The target was the DUF7344 domain-containing protein from *Haloarcula* sp. Atlit-7R: MTNRSAFPELSDTEYHSLLSSKRRRATLVALADQEHPVDLTDLAVAVGAHETNTPASEVAVDDLVVLSLHHHHLPKMNDLGVLDYDPKTKRVR
The binder was a nanobody of 115 residues, with this starting parent sequence: QVQLQESGGGLVQAGGSLRLSCAASGSVSSRYFITWYRQAPGKQREWVATMLSDDLLDYASSVEGRFTLSRDNAKNTVYLQMNSLKPEDTAVYYCNLFQGRDFYWGQGTQVTVSS

Predicted starting complex, target first:
């Protein structure tokens, strides 16, 4: 019996692509500490907090972080299968 | 399903050391990410350290230089070596494993650092 959903593994190329971005690495860390589904804005605050080593309660929404997550990183991570991002609702499942 | 068990916590005097273990069992992938968090009573859970690969390790500034991650892939176990412990390190330490689209949490291990 094979169950690919229980052992979803990235290829070597996909693995290195995922981890090549500091923003995507920060996103992986931030997602573990969030209630899912996560709003893009809340995720951007958590990512910014991690990247600056600052408590999330002290981090303002950074439009550049939001835009890069929405247009680049979350769609890429969704295509790699490590998360589900809905660009219409702007939520990560 | 993956189950995580933290161990290695305890009571230690300031300046002392502890080594925490996060042992994963069940359907563990060859590619998983481990993050340590800690939570003191009445505080928000705080990120401590992440191992994305053997060469991609990241630490909170409050612990960098004192805490060290390592991994034994044969045992699916990640270690957090905690040196030069301070009373402010007192917390329940949790490991989190991420593989595929799933996050798994252990039940935590208490670390108490007395002055």
């Amino acid at each position: 019996m094979t169950n690919r959903s229980a052992f979803p593994e990235l290829s070597d190329t996909e693995y290195h692509s995922l981890l090549s971005s500091k923003r995507r690495r920060a996103t992986l860390v931030a997602l573990a500490d969030q209630e899912h589904p996560v709003d893009l804005t809340d995720l951007a605050v958590a990512v910014g907090a991690h990247e600056t080593n600052t408590p999330a309660s002290e981090v303002a929404v950074d439009d550049l972080v939001v835009l890069s997550l929405h247009h680049h990183h979350l769609p890429k991570m969704n295509d790699l299968g490590v998360l589900d991002y809905d660009p219409k609702t702007k939520r990560v499942r | 399903q993956v189950q995580l068990q933290e161990s290695g916590g305890g009571l230690v005097q300031a300046g002392g050391s502890l080594r925490l273990s996060c042992a994963a069992s069940g359907s563990v992938s060859s590619r998983y990410f481990i993050t340590w968090y800690r939570q003191a009573p009445g505080k928000q859970r705080e990120w401590v350290a992440t191992m994305l690969s053997d060469d991609l390790l990241d630490y909170a500034s409050s612990v960098e230089g004192r805490f060290t991650l390592s991994r034994d892939n044969a045992k699916n176990t990640v270690y957090l070596q905690m040196n030069s412990l301070k009373p402010e390190d007192t917390a329940v330490y949790y490991c989190n494993l991420f593989q595929g689209r799933d996050f798994y949490w252990g039940q935590g291990t208490q670390v108490t650092v007395s002055s």

Both chains are numbered sequentially from the first residue shown. All structures were modelled, and every shift in binding was a computed prediction, not a laboratory result.

The target's site combined a greasy helical surface (L19, L28, V29, L31, A32) with charged residues around it: acidic E9, D12, D33 and D84, and basic R25. In the starting model, binder F33, L52, L56, F98 and F103 covered the greasy surface. Binder R31, R45 and R101 formed salt bridges with target D12, D33 and D84, while S30 hydrogen-bonded to E9. Framework residues Y37 and W47 lay near V29, and Y37 also hydrogen-bonded to its backbone.

The first variant carried S29N, F33L and D58K. In the parent, S29 grazed target F7, F33 lay against Y15, L18, L19 and L28, and D58 made slight contact with H50. The calculation neither favored nor disfavored the variant, and the parent sequence stayed. L33 kept only L28, while N29 and K58 had no steady partner. The binder's Y59 backbone gained a hydrogen bond to N53, which may have offset some of the lost contact.

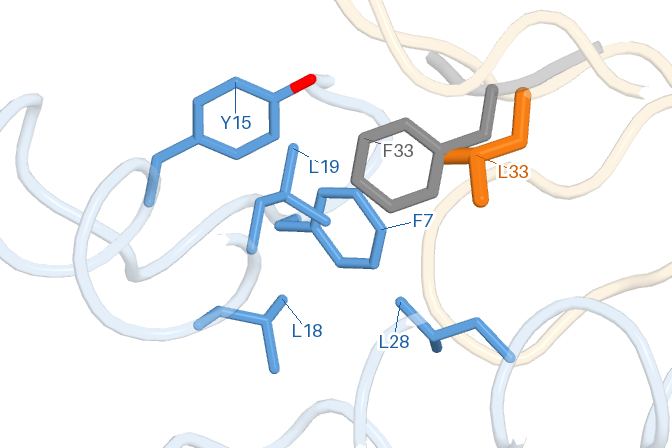
Close-up of F33L near target residues F7, Y15, L18, L19 and L28, with the old side chain gray, the new one orange and the target blue. Throughout, dashed lines are the polar contacts of just the one model drawn; the text counts only contacts that most of the models share.

The next variant tested S27R in CDR1, where S27 had no steady target contact. It ranked level with the parent sequence, which was retained. R27 reached target F7, but this contact at the rim apparently added little.

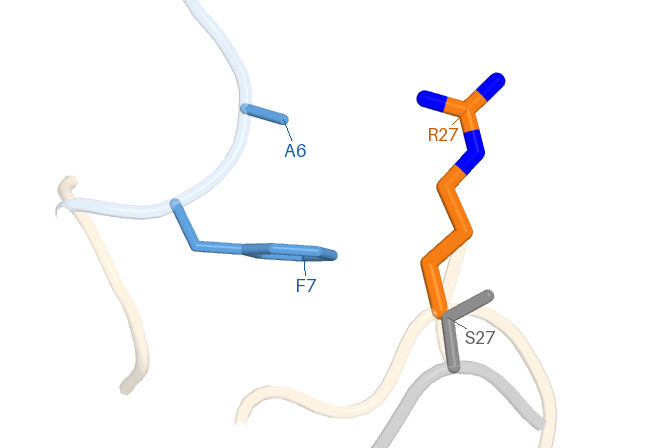
Close-up of S27R with target residues A6 and F7.

L52F followed, in CDR2. L52 lay against target L19 and R25, and its backbone hydrogen-bonded to Y15. The mutation was strongly favored by the calculation and entered the parent sequence. F52 still covered L19 and R25, and binder D58 now formed a salt bridge with R25. The larger aromatic side chain probably suited this partly greasy surface better, although the backbone hydrogen bond was absent from this model.

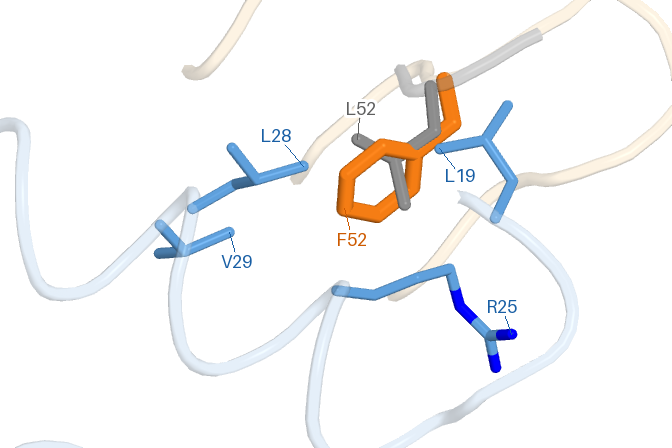
Close-up of L52F with target residues L19, R25, L28 and V29.

F33I and G100R were then combined. F33 lay against target Y15, L19 and L28, while G100, in CDR3, lightly met A6, F7 and V82. The variant was more likely to bind, by the model, and both mutations were carried forward. I33 touched its old partners only lightly, whereas R100 hydrogen-bonded to the backbone of F7 and formed a salt bridge with E9. The new charge pairing is a plausible source of the gain, but the two mutations were not separated.

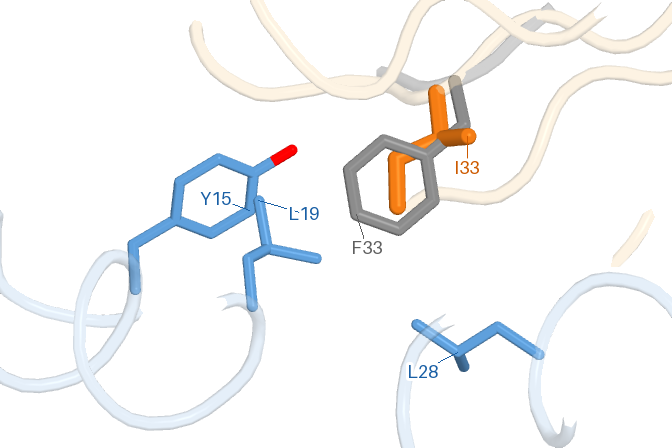
Close-up of F33I with target residues Y15, L19 and L28.

Another variant joined S29W, Y32F and D102N. S29 hydrogen-bonded to target E9, Y32 made light contact with Y15, and D102 touched nothing steadily. The variant was disfavored by the calculation, so the parent sequence stood. W29 covered F7, P8 and E9, but the salt bridge between R100 and E9 disappeared. Losing that charge pair may have outweighed the added aromatic contact; F32 and N102 changed little.

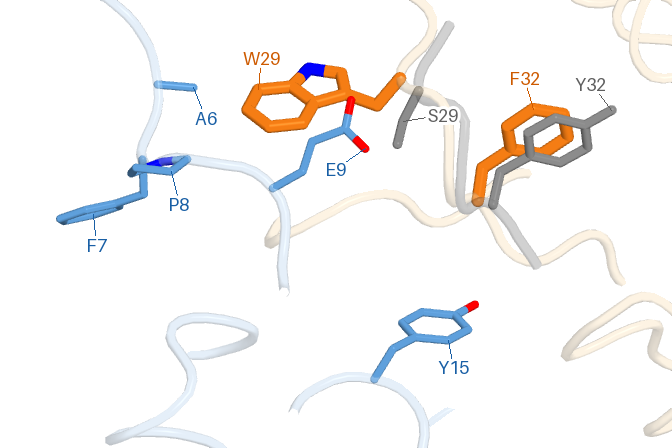
Close-up of S29W and Y32F with target residues A6, F7, P8, E9 and Y15.

Y32F was tried again, now with R101H. Y32 still only brushed Y15. R101, in CDR3, lay against target F7 and V82, hydrogen-bonded to the backbone of G81 and paired with D84, although the like charge of R4 was close. The modelled interface was essentially unchanged in rank, and the parent was kept. H101 hydrogen-bonded to D84 and contacted R4, F7, V82 and L83, so a polar link to the acid survived, perhaps enough to offset the lost salt bridge.

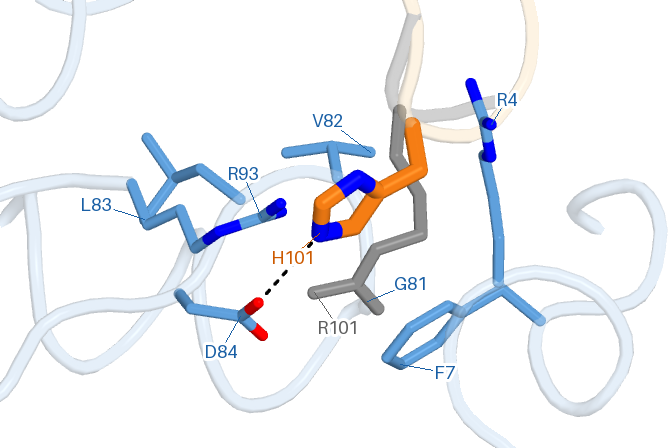
Close-up of R101H with target residues R4, F7, G81, V82, L83, D84 and R93.

F52L was next, tested alone. In the parent, F52 lay against target L19, R25 and V29, and its backbone hydrogen-bonded to Y15. The modelled interface deteriorated sharply, and the mutation was dropped. L52 kept the backbone hydrogen bond and the contacts with L19 and R25 but lost V29, consistent with a need for the larger aromatic side chain.

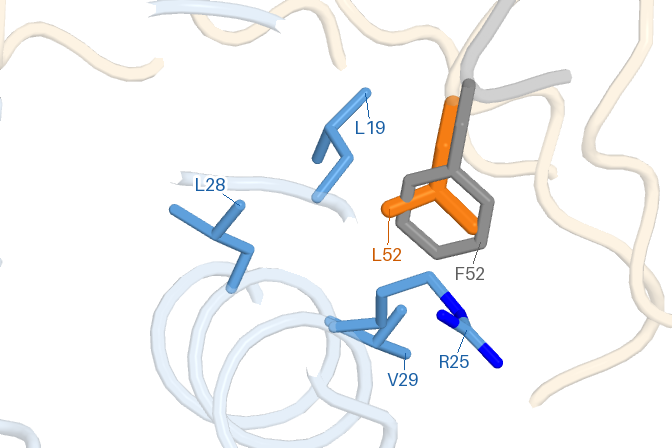
Close-up of F52L with target residues L19, R25, L28 and V29.

R101I and F103D changed two CDR3 positions. R101 had the D84 salt bridge and neighboring contacts already described; F103 lay against target L31, A32 and H36. The variant ranked far lower, leaving the parent sequence in place. No reliable pose emerged, so new contacts cannot be assigned. Isoleucine cannot form a salt bridge with D84, and aspartate is a poor match for the greasy L31 and A32; either could have contributed.

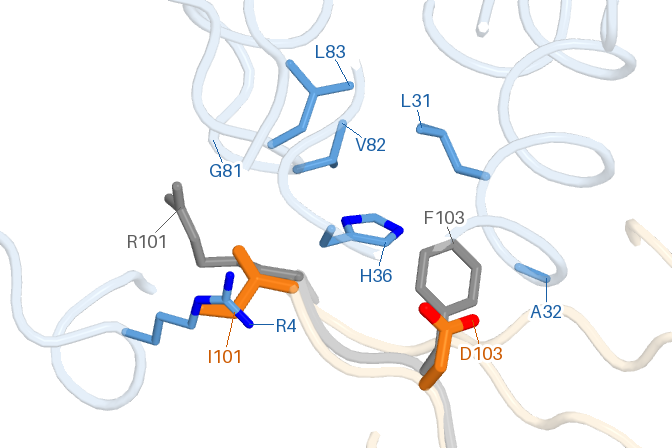
Close-up of R101I and F103D, with the variant laid onto the earlier design's pose, near target residues R4, L31, A32, H36, G81, V82 and L83.

D58Y and R100P were paired. D58 made slight contact with target R25, while R100 held E9 through a salt bridge and hydrogen-bonded to the backbone of F7. The variant was less likely to bind, by the model, and was not adopted. Y58 lay against R25 and P100 against A6 and V82. Proline could not replace the charged partner of E9, a possible reason for the decline, though D58Y may also have contributed.

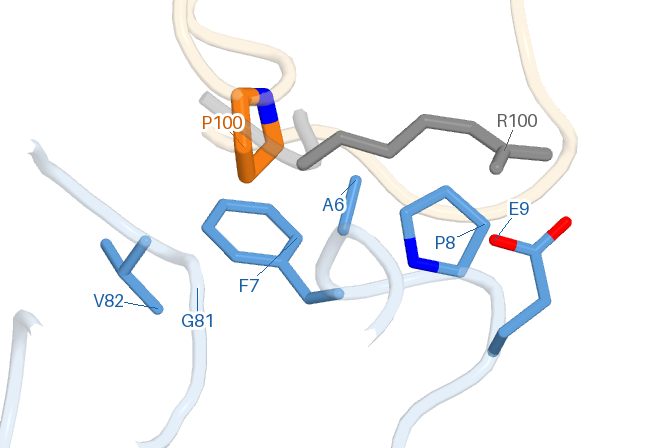
Close-up of R100P with target residues A6, F7, P8, E9, G81 and V82.

I33D, L56E and D58N were introduced together. I33 lightly touched target Y15, L19 and L28; L56 lay against R25; D58 grazed R25. The calculation strongly disfavored this variant, and the parent sequence remained. The model gave no dependable placement. Putting a charge at position 33, beside greasy L19 and L28, may have been costly, but the separate effects are unknown.

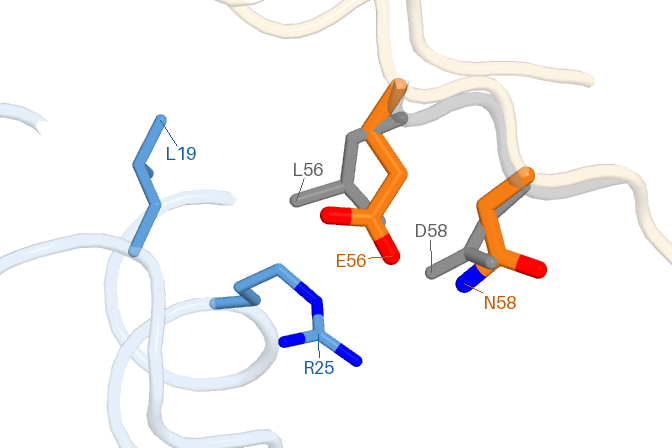
Close-up of L56E and D58N, with the variant laid onto the earlier design's pose, near target residues L19 and R25.

D58Y was then tested by itself, replacing the acid that made slight contact with target R25. It ranked lower than the parent sequence, which was retained. Y58 both hydrogen-bonded to R25 and lay against it, while F52 lost its contact with V29. Removing a negative charge beside a positive one is a likely cost that the new contacts did not repay.

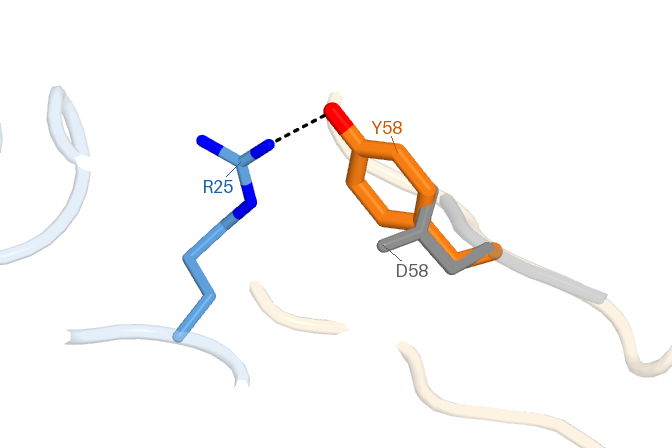
Close-up of D58Y with target residue R25.

Y32E, F52L and D58K came as a set. Y32 brushed target Y15, F52 covered L19, R25 and V29, and D58 sat near R25. The modelled interface deteriorated greatly, and none of the mutations was kept. No trustworthy pose was available. K58 would place like charge near R25, and F52L had been strongly disfavored alone, but the shares of the three cannot be separated.

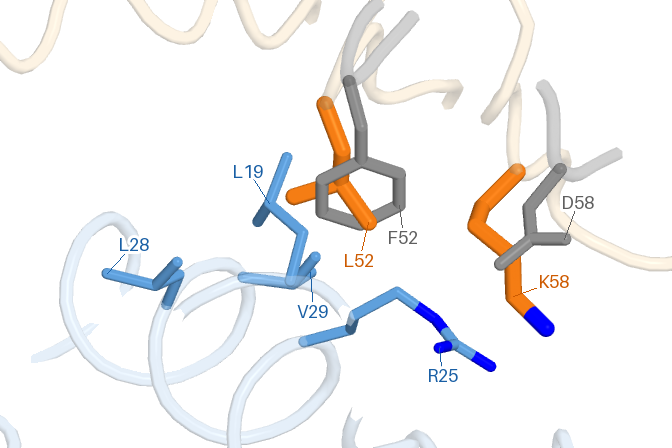
Close-up of F52L and D58K with target residues L19, R25, L28 and V29.

R100H and R101Y altered neighboring arginines, whose salt bridges reached target E9 and D84 respectively. The variant was disfavored by the calculation, and the parent sequence stayed. H100 only grazed F7 and V82, while Y101 lay against R4, F7, G81, V82 and L83. S29 also lost its hydrogen bond to E9. The added aromatic contact probably did not compensate for two missing salt bridges.

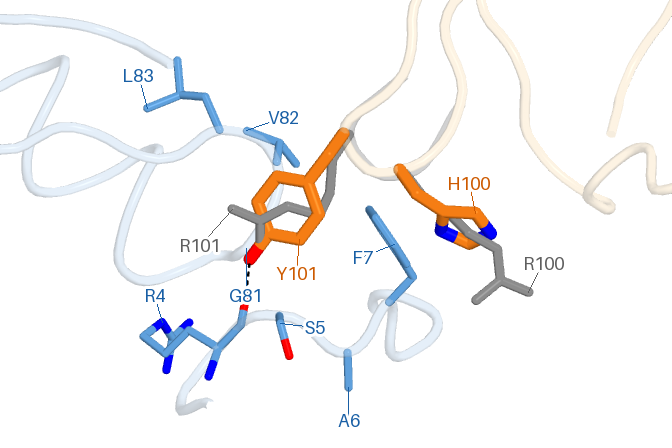
Close-up of R101Y and R100H with target residues R4, S5, A6, F7, G81, V82 and L83.

I33V trimmed a side chain that lightly touched target Y15, L19 and L28. It ranked about equal to the parent sequence, which was kept. V33 retained only light contact with Y15. Both residues are greasy and similar in size, which fits the small effect.

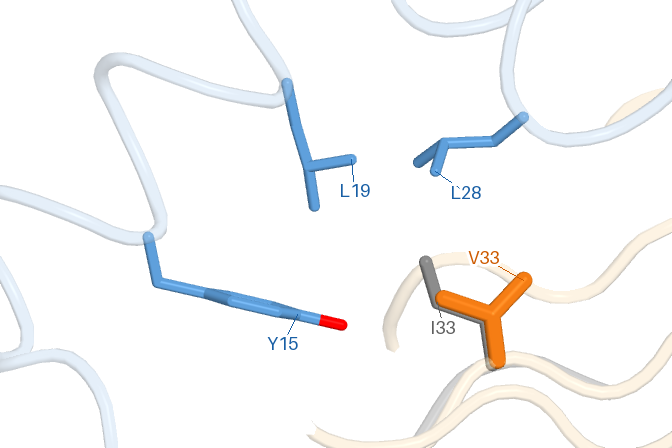
Close-up of I33V with target residues Y15, L19 and L28.

Y32F and L56I were combined. Y32 made light contact with target Y15, and L56 lay against R25. By the model, the variant was no more or less likely to bind, and the parent was unchanged. F32 behaved like Y32, while I56 reached both L19 and R25. Swapping one greasy side chain for another of equal size apparently mattered little.

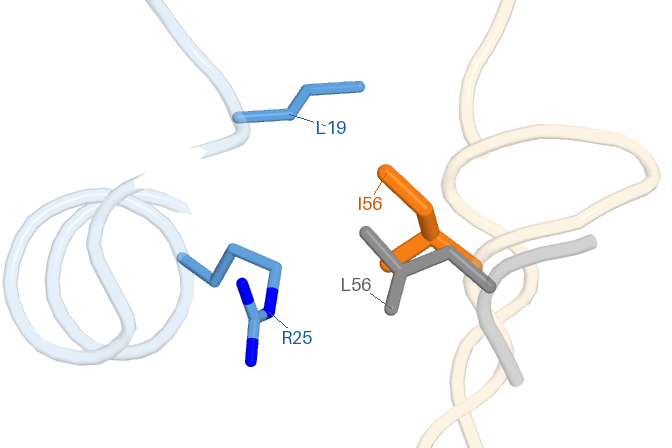
Close-up of L56I with target residues L19 and R25.

F52L returned with L57R. F52 had its contacts with target L19, R25 and V29, while L57 had no steady partner. The variant ranked far below the parent sequence and was set aside. L52 again lost V29, R57 found no steady contact, and Y37 lost A32. The result is consistent with the smaller residue at position 52 being the main cost.

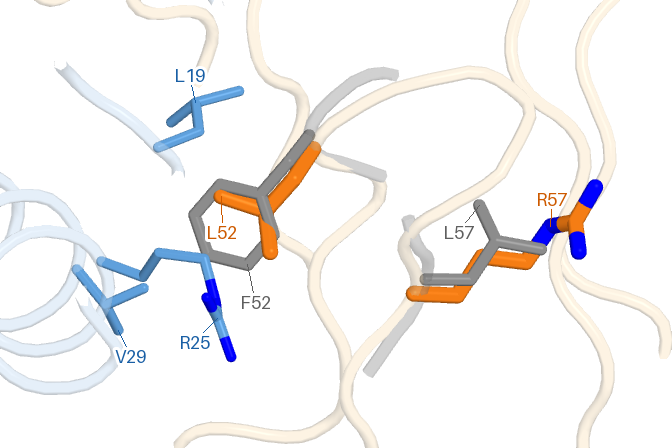
Close-up of F52L and L57R with target residues L19, R25 and V29.

F98Y, R100S and F103E changed CDR3 together. F98 lay against target L28, R100 paired with E9, and F103 covered L31, A32 and H36. The variant was much less likely to bind, by the model, and the parent sequence was retained. Its pose was too uncertain to read contacts from. A charged E103 facing greasy L31 and A32 and the loss of the R100 charge are both plausible causes.

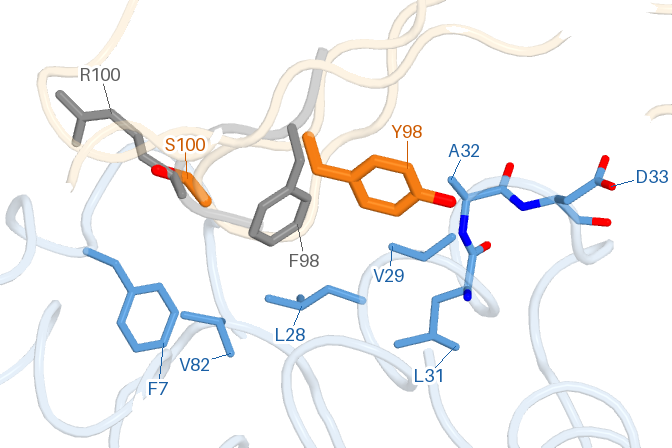
Close-up of F98Y and R100S, with the variant laid onto the earlier design's pose, near target residues F7, L28, V29, L31, A32, D33 and V82.

R31H, S53T and D58E formed another set. R31 had a salt bridge with target D12 and lay against Y15, S53 had no steady contact, and D58 grazed R25. The variant was favored by the calculation, and all three mutations entered the parent sequence. H31 hydrogen-bonded to D12 and kept Y15, T53 lightly met Y15, H16 and L19, and E58 formed a salt bridge with R25. The longer acid may have reached R25 better, but no mutation was isolated.

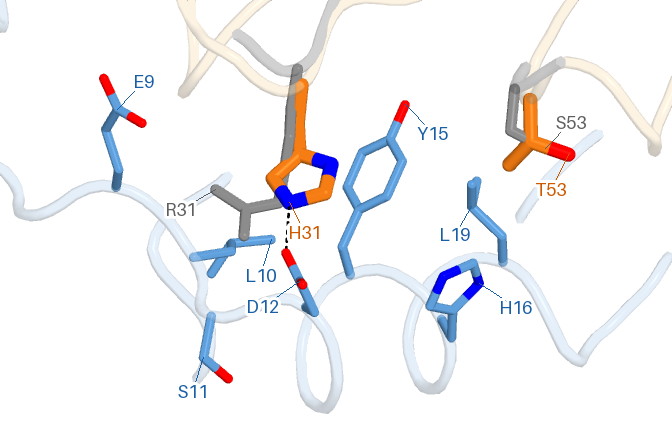
Close-up of R31H and S53T with target residues E9, L10, S11, D12, Y15, H16 and L19.

T35N was tested on that new parent, where T35 had no steady target contact. The mutation left the predicted ranking almost unchanged and was not adopted. N35 lightly touched V29 and A32, a weak contact that seemingly added little.

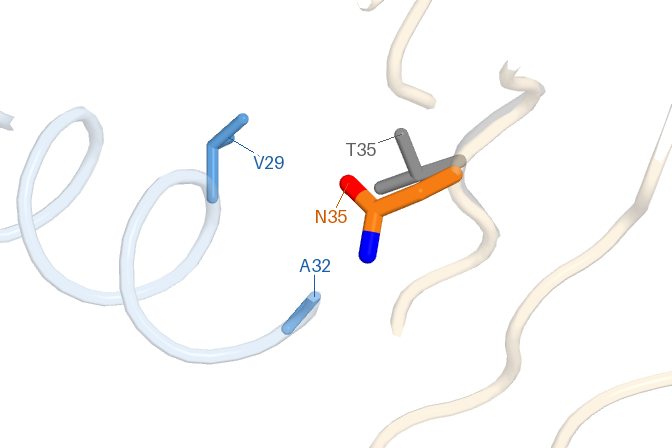
Close-up of T35N with target residues V29 and A32.

The best design overall was the parent sequence carrying R31H, F33I, L52F, S53T, D58E and G100R, predicted to be far better than the start: QVQLQESGGGLVQAGGSLRLSCAASGSVSSHYIITWYRQAPGKQREWVATMFTDDLLEYASSVEGRFTLSRDNAKNTVYLQMNSLKPEDTAVYYCNLFQRRDFYWGQGTQVTVSS

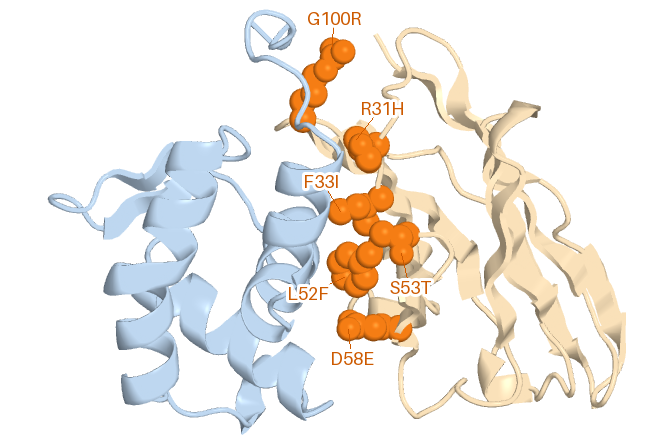
The whole final complex, with the target pale blue, the binder pale orange and the side chains that differ from the start shown as orange spheres.

For this target, the predictions most clearly favored phenylalanine at position 52, against L19, R25 and V29; leucine there was strongly disfavored even when tested alone. Position 58 faced R25 and appeared to want an acid. Tyrosine alone was disfavored, while glutamate appeared only in a favored set. Position 33 accepted isoleucine or valine, and position 56 seemed to accept leucine or isoleucine; an acid at either is best avoided, though that rests on one combined variant.

In CDR3, arginine at 100 suited E9, and losing that salt bridge accompanied every lower-ranked variant that changed position 100, always alongside other mutations. Position 101 needed a polar link to D84: arginine served, histidine seemed tolerable, and tyrosine or isoleucine appeared only in disfavored pairs. Position 103 faced L31 and A32 and likely needs a greasy aromatic, since both variants with an acid there ranked far lower. At position 31, arginine and histidine both engaged D12. R45, paired with D33, and W47, against V29 and H50, also carried the modelled interface but were never varied, so their importance remains an inference.